Designing a minibinder against universal stress protein

The target is universal stress protein: MFKKILIPIDLTEVAISKPALDASMELALQSKGVLRLVTVETLLPASFMEYVPPEFDKSQEERASQALEQISAGLALPKDNISHAVRFGGIYVEILAEADEWGADLIVIGSHRPSMATYLIGSNAKTIVRHAKCSVLVIRA

The starting binder has 64 residues: NSDDYDRYVLLVIRPPELGTEKIILIYWDGDKVTVDIENVQTGERKIREYDAKTFNVYDFLFSE

The two are predicted to dock like this:
């Protein structure tokens, strides 16, 4: 039963996330469950911070959070049934950690590969499928 | 043949209690939908075909 659904969003390519996001919304509507959007931001190497004003350090997280809020506002779910998280670090490590910490029973991942063998669904999704403790849905629409 | 599918769904079911992991592959081929279910522990596979016009993937996923 899919009651707590985690959907990773790539804010650099939101259109690629759309099919997985739509599927997550439909599943959450049918289960009367909740949806959490998560994005993983890459940390900037400190040695390459030649021009990044210090007051914009927090703005990266705030911009990501605002982008997730805007995406959430377009969903047909009640607002009380949608949450989001911004994480920093390695993409797959942080997605798996969020799933464990939030208690997801399903992770939904989009695939943009036009074709694949059964277990060669794409290197991006392979790590999540292999290491998740919960169910995983990979969708290509 | 998974190489030619424009639309597919792969679901790996991991039940929270002692249960059987399942791998469900659903793919569309013209007017036909094929559902391929593998029981991970036994290796048993069940293959079903459905009419794409009447198949609802979300209803199916909730029945599993």
């Amino acid at each position: 039963m899919f009651k707590k659904i985690l959907i990773p969003i790539d804010l650099t390519e939101v259109a690629i996330s759309k099919p997985a996001l739509d599927a997550s919304m439909e599943l959450a509507l049918q289960s009367k469950g909740v949806l959490r959007l998560v994005t993983v931001e890459t940390l900037l190497p400190a040695s390459f911070m030649e021009y990044v004003p210090p007051e914009f350090d927090k703005s990266q997280e705030e911009r990501a959070s605002q982008a997730l809020e805007q995406i959430s506002a377009g969903l047909a779910l009640p607002k009380d049934n949608i949450s989001h998280a911004v994480r920093f670090g390695g993409i797959y490590v942080e997605i798996l950690a969020e799933a464990d910490e939030w208690g997801a029973d399903l992770i939904v991942i989009g695939s943009h590969r036009p074709s694949m063998a059964t277990y060669l669904i794409g290197s991006n999704a392979k790590t999540i499928v292999r290491h998740a403790k919960c169910s995983v849905l990979v969708i290509r629409a | 043949n998974s190489d030619d599918y424009d639309r597919y769904v792969l679901l790996v079911i991991r039940p929270p209690e002692l249960g059987t992991e399942k791998i469900i592959l659903i793919y569309w081929d013209g007017d036909k939908v094929t559902v391929d279910i593998e029981n991970v522990q036994t290796g048993e596979r069940k293959i079903r075909e459905y009419d794409a016009k009447t198949f609802n993937v979300y209803d199916f996923l909730f029945s599993e």

All structures and binding effects here are computed predictions, not measurements.

Each variant is made from, and compared with, the best design so far, called the template. In the starting binder, Val12 lies on the first strand and makes a backbone hydrogen bond with the target's Val136. What does V12D do to complex formation?

Prediction: Complex formation is strongly disfavoured, and no reliable bound arrangement emerges. Aspartate suits strands poorly and its charge is costly to bury, so it probably disrupts the pairing of binder and target strands.

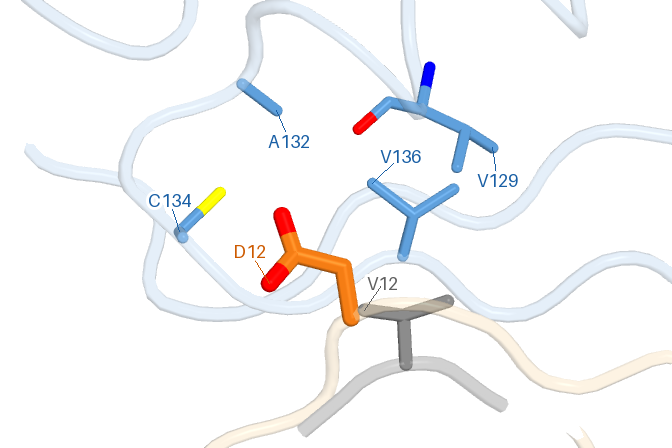
V12D near the target's Val129, Cys134 and Val136, with the old side chain in gray, the new one in orange and target residues in blue. Each close-up shows one of several predicted models, with close polar atoms joined by dashes; the text follows the consensus of the predictions, so the two can differ.

Next along the binder strand, Ile13 only grazes the target's Ser135. Could I13L weaken the interaction?

Prediction: Unlikely; it is expected to strengthen it, and this variant becomes the template. Leu13 rests against the target's Met1 and Phe2, and the binder's Phe62 also gains contact with Phe2. Leucine's different branching apparently lets it reach this hydrophobic patch.

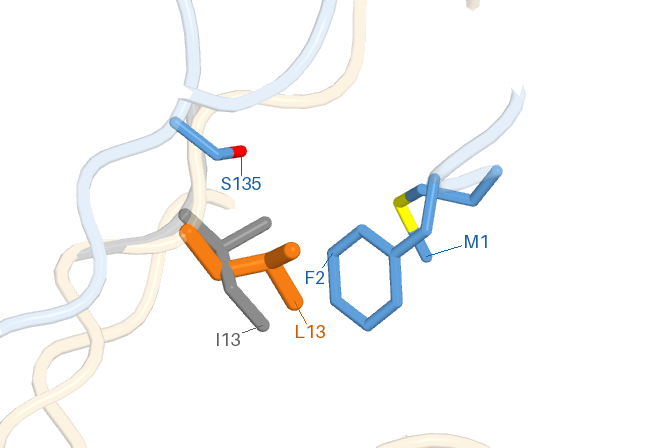
I13L with the target's Met1, Phe2 and Ser135.

Tyr8, on the binder's first strand, hydrogen-bonds to the target's Ser111 and the backbone of Arg113. It also lies against Met116 and Arg140, pairing backbones with the latter. Would you keep the Y8W variant or drop it?

Prediction: Drop it; predicted binding suffers badly. Trp8 retains Arg140 and touches the target's Ser111, Arg113, Pro114 and Val138, but the tyrosine's side-chain hydrogen bonds disappear. The binder's Tyr5, Val9 and Leu13 also lose contacts, suggesting that in this template the larger ring unsettles the strand.

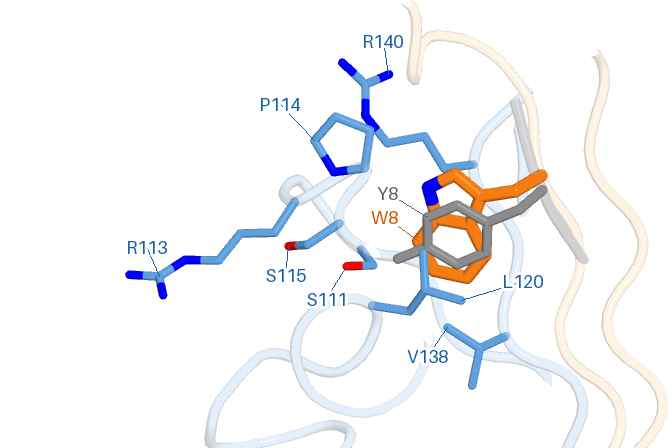
Y8W among the target's Ser111, Arg113, Pro114, Val138 and Arg140.

Leu25, on the binder's second strand, touches the target's Met116, while Leu61, on its helix, meets the target's Leu137. Should we expect L25G with L61E to boost binding?

Prediction: No, expect a steep decline, with no dependable model of the complex. Glycine removes a hydrophobic side chain and glutamate brings charge to a nonpolar contact, so either mutation could be responsible.

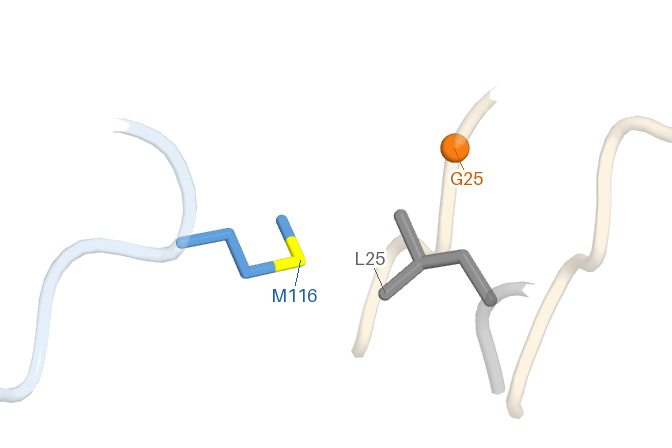
L25G beside the target's Met116, with the variant overlaid on the template's pose.

The binder's Tyr8 hydrogen-bonds to the target's Ser111 and Arg113, whereas its terminal Glu64 just brushes the target's Met1. Is binding enhanced by Y8F with E64Q?

Prediction: No, modelled binding is diminished. The binder shifts: Phe8 now meets the target's Leu137 and Ile139, and the binder's Arg7 and Val9 pair with the target's Arg140 and Val138. Gln64 makes no lasting contact. The tyrosine hydroxyl may have helped hold the strand in register, although the two mutations are not separated.

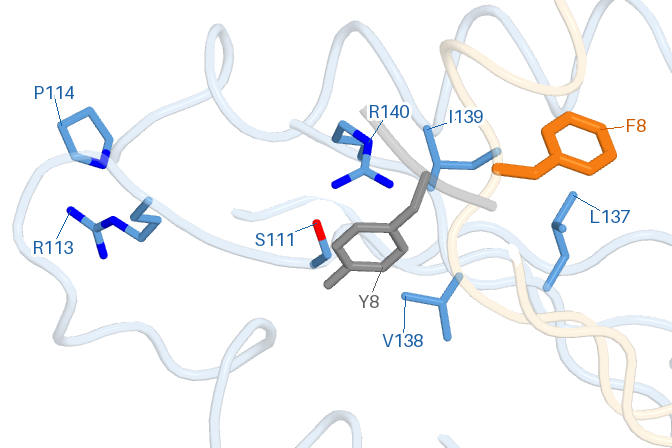
Y8F with the target's Ser111, Arg113, Leu137, Ile139 and Arg140.

The binder's Leu25 leans on the target's Met116, and Asp59, in the binder's helix, skims the target's Gln30. How does L25V with D59A affect complex formation?

Prediction: Complex formation is disfavoured. Ala59 still skims Gln30, but Val25 no longer holds Met116, and the binder's Tyr5 and Asp6 lose contacts too. Valine may be too short to support this region, though a cost from D59A cannot be excluded.

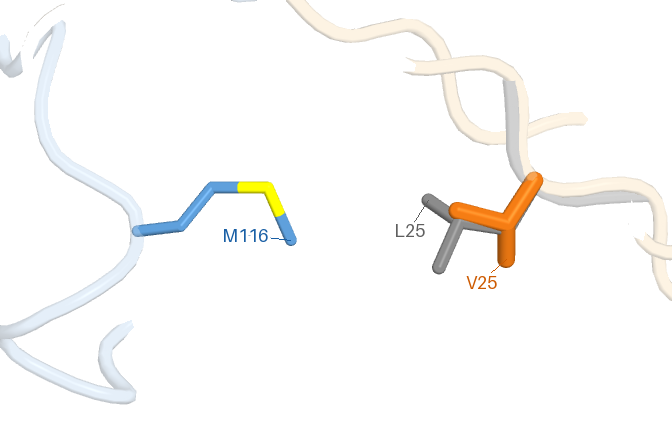
L25V next to the target's Met116.

On the binder's first strand, Leu13 covers the target's Met1 and Phe2. Its neighbour Arg14 hydrogen-bonds to the target backbone at Val129, Ala132 and Cys134, and through its own backbone to Ser135. Could L13F with R14L weaken the interaction?

Prediction: Yes, it is expected to weaken it greatly, and the binder cannot be placed with confidence. Leucine cannot supply arginine's side-chain hydrogen bonds, a plausible cause, but the bulkier phenylalanine may also fit poorly.

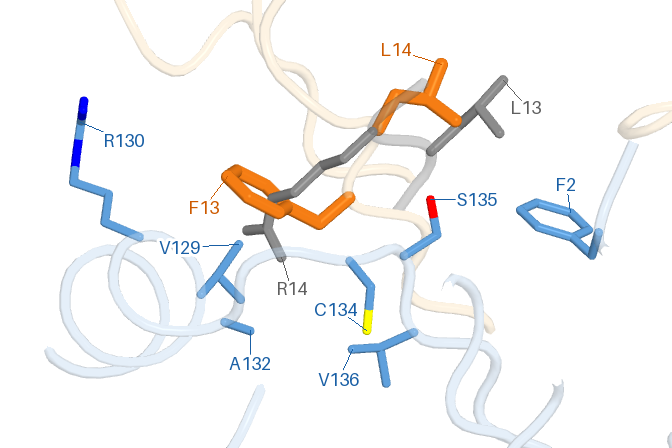
R14L and L13F with the target's Phe2, Val129, Ala132, Cys134 and Ser135.

Return to Leu61, where the binder's helix meets the target's Leu137. Would you keep or drop a variant carrying only L61Q?

Prediction: Drop it; computed binding falls sharply, and no convincing complex forms. This single mutation shows that the position matters in its own right. A polar amide is probably a poor partner for the target's leucine.

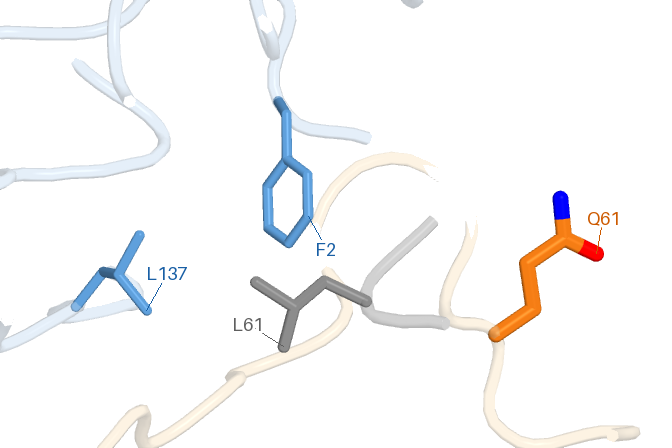
L61Q near the target's Phe2 and Leu137, with the variant superposed on the template's pose.

The binder's Val12 pairs backbones with the target's Val136, while its Asp59 hardly reaches the target's Gln30. Should we expect V12F with D59N to boost binding?

Prediction: No, expect a large decline, with the binder's placement left uncertain. Neither mutation is isolated, but taken with V12D, the result suggests that position 12 needs a compact side chain as well as a nonpolar one.

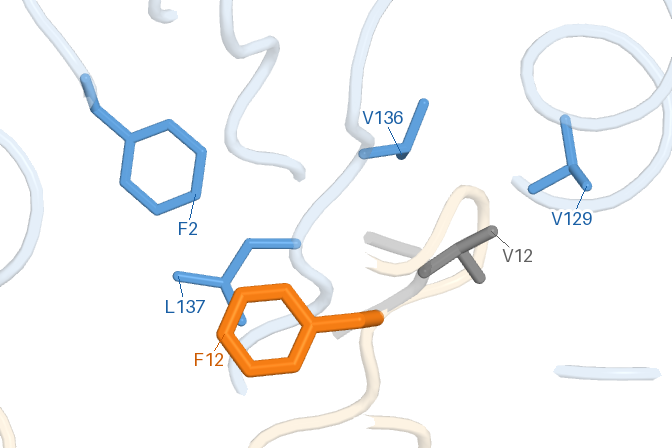
V12F among the target's Phe2, Val129, Val136 and Leu137.

The binder's Tyr8 offers a ring to the target's Met116 and Arg140, and a hydroxyl to Ser111 and Arg113. Is binding enhanced by Y8L?

Prediction: No, it is predicted to be greatly diminished, and the model settles on no clear pose. Leucine has neither ring nor hydroxyl, so hydrophobic character alone seems insufficient here.

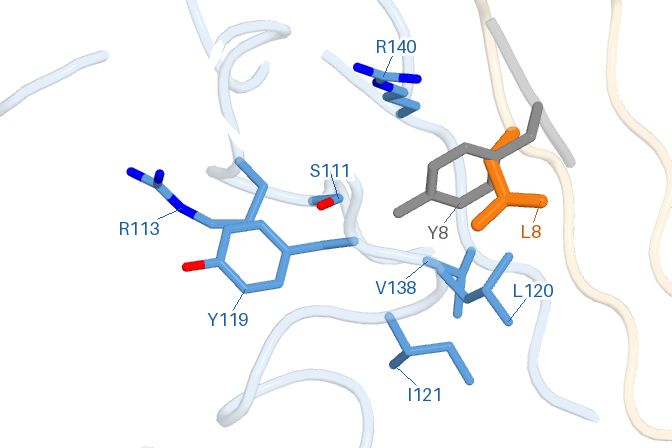
Y8L with the target's Ser111, Arg113, Leu120, Val138 and Arg140.

Asp4, in the binder's opening loop, makes only glancing contact with the target's Pro114 and Ser115. What does D4Q do to complex formation?

Prediction: Complex formation is essentially unaffected, so the template stays. Gln4 still grazes Pro114, while the binder's Tyr5 and Leu13 lose touch with the target's Met116 and Met1, respectively. The charge at this peripheral site appears to matter little.

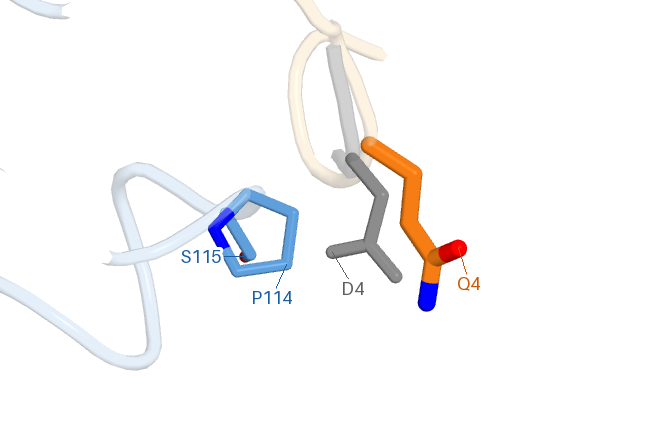
D4Q beside the target's Pro114 and Ser115.

In the same binder loop, the backbone of Asp6 hydrogen-bonds to the target's Arg140. Could D6I weaken the interaction?

Prediction: Yes, severe weakening is expected, with no trustworthy bound structure. A backbone contact alone does not explain this. Branched isoleucine may distort the loop's entry into the strand, or the negative charge may be useful near Arg140.

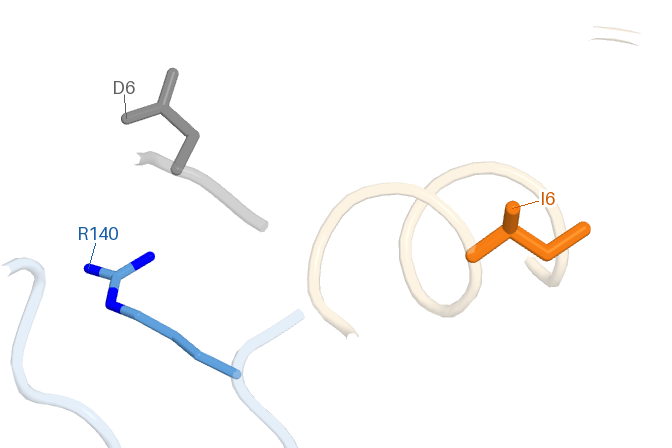
D6I near the target's Arg140, with the variant laid onto the template's pose.

Consider again the binder's Tyr8, hydrogen-bonded to the target's Ser111 and Arg113 and nestled against Met116 and Arg140. Would you keep Y8I or drop it?

Prediction: Drop it; modelled binding suffers heavily. Ile8 keeps Met116 and the backbone pairing with Arg140 but makes no side-chain hydrogen bonds, and the binder's Tyr5, Val9 and Leu11 lose contacts. Although isoleucine suits strands, it probably cannot fill the space a ring occupies.

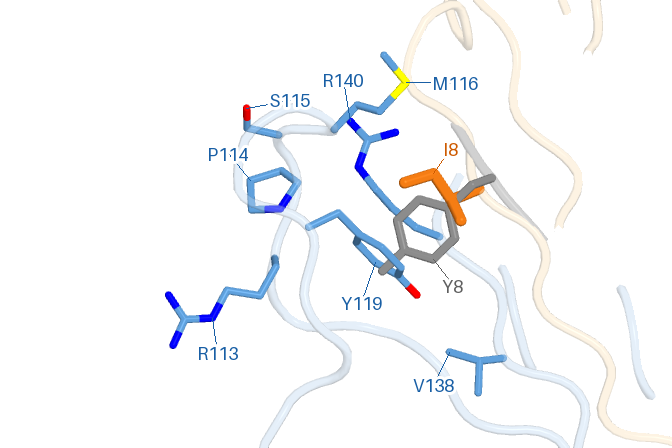
Y8I with the target's Arg113, Met116, Val138 and Arg140.

While the binder's Tyr8 engages the target's Ser111, Arg113, Met116 and Arg140, its helix residue Phe62 sits against the target's Phe2, Leu27, Gln30 and Ser31. Should we expect Y8W with F62L to boost binding?

Prediction: Yes, a boost is expected, and both mutations enter the template. Trp8 contacts the target's Ser111, Met116, Val138 and Arg140 and keeps the backbone pairing, while Leu62 retains Phe2, Leu27 and Gra30's neighbourhood, still touching Gln30 itself. Since Y8W alone fares so badly, F62L makes the difference when tryptophan is present. Perhaps the smaller helix residue lets the binder settle around the larger ring, but these variants do not show what F62L does alone.

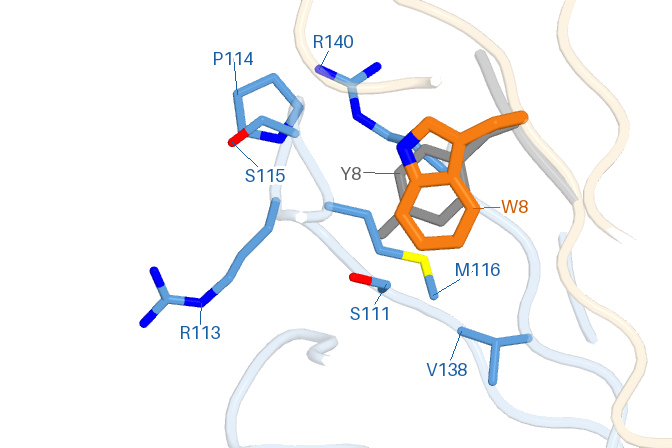
Y8W in the double variant, with the target's Ser111, Met116, Val138 and Arg140.

Pro15, on the binder's first strand, lightly touches the target's Ser135. Is binding enhanced by P15R?

Prediction: Yes, predicted binding is enhanced, and the mutation joins the template. Arg15 lies against the target's Met1. Its long side chain probably adds useful packing, and removing proline may also relax the strand.

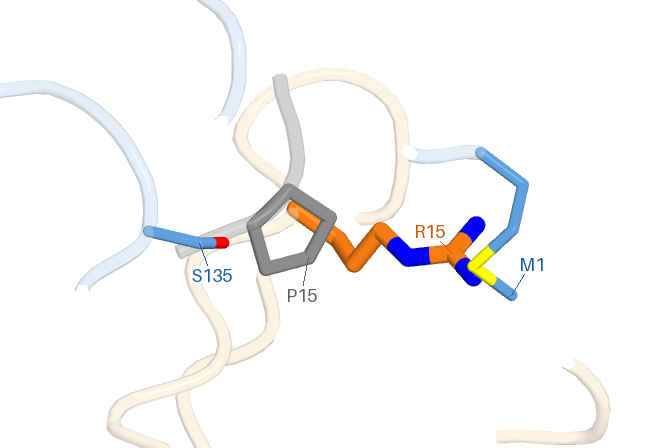
P15R with the target's Met1 and Ser135.

Ser2, in the binder's opening loop, has no persistent contact with the target. How does S2L affect complex formation?

Prediction: Complex formation is about as favourable as before, and the mutation is not carried forward. Leu2 reaches the target's Met116 and the binder's Asp3 meets the target's Ser115, but the binder's Tyr5 lets go of Met116. One contact seems simply to replace another.

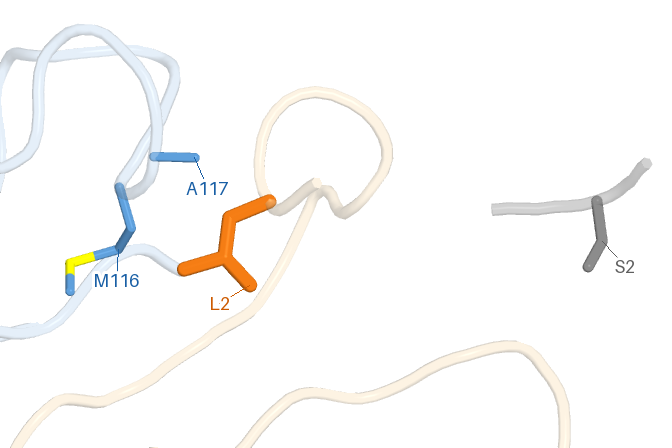
S2L near the target's Met116 and Ala117, with the template overlaid on the variant's pose.

Tyr27, on the binder's second strand, also lacks a regular partner on the target. Could Y27G weaken the interaction?

Prediction: Unlikely; it is expected to stay similar, and the template is unchanged. Gly27 makes no stable contact either. The binder's Leu61 gains the target's Leu27, while its Tyr5 and Trp8 lose the target's Met116 and Ser111. The ring at position 27 appears dispensable for this interface.

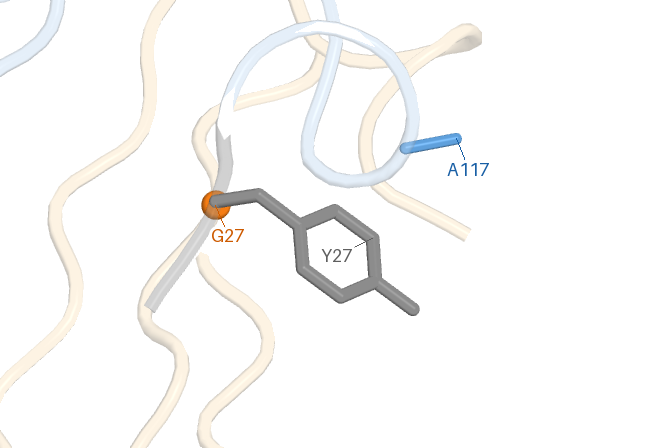
Y27G beside the target's Ala117.

In the current template, Leu25 on that same strand has no consistent target contact. Would you keep the L25N variant or drop it?

Prediction: Drop it; computed binding is far poorer. Asn25 likewise has no steady partner, but the binder's Trp8 loses the target's Ser111 and Val138, and its Tyr5 loses Met116, despite added contacts at the binder's Leu10 and Arg14. Leucine may brace the binder's own structure, which would also fit the glycine and valine variants.

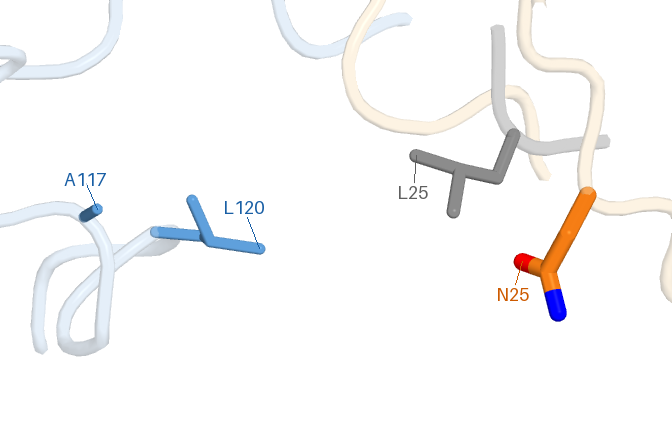
L25N near the target's Ala117 and Leu120.

The best design overall carries Y8W, I13L, P15R and F62L, and is predicted to bind far better than the start, with a confidently modelled interface.

Its sequence is: NSDDYDRWVLLVLRRPELGTEKIILIYWDGDKVTVDIENVQTGERKIREYDAKTFNVYDFLLSE

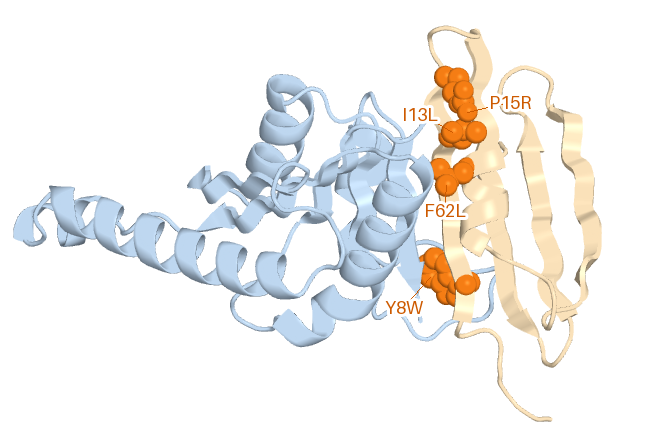
The whole final complex, with the target in pale blue, the binder in pale orange and side chains that differ from the start as orange spheres.

What, then, does this target want from a binder? The predictions favour a strand whose positions 8, 10 and 12 pair backbones with the target's Arg140, Val138 and Val136. Along it, the binder's nonpolar Val9, Leu11 and Leu13 cover the target's Ile139, Leu137 and Phe2, and position 12 does best as a compact valine. The binder's Arg14 donates hydrogen bonds to the target backbone at Val129, Ala132 and Cys134, and its Arg15 reaches the target's Met1. Position 8 favours a ring bearing a polar group: tyrosine when binder position 62 is phenylalanine, or, better, tryptophan together with Leu62.

On the binder's helix, the predictions favour a largely hydrophobic face, with Tyr58 against the target's Ala23, Glu26 and Leu27, Leu61 against its Leu137, and Leu62 against its Phe2, Leu27 and Gln30. They argue against aliphatic residues at binder position 8, aspartate at 12, polar residues at 61 and isoleucine at 6, and against replacing Leu25, even though it makes no steady target contact. The mutations tried at positions 2, 4 and 27 make little predicted difference.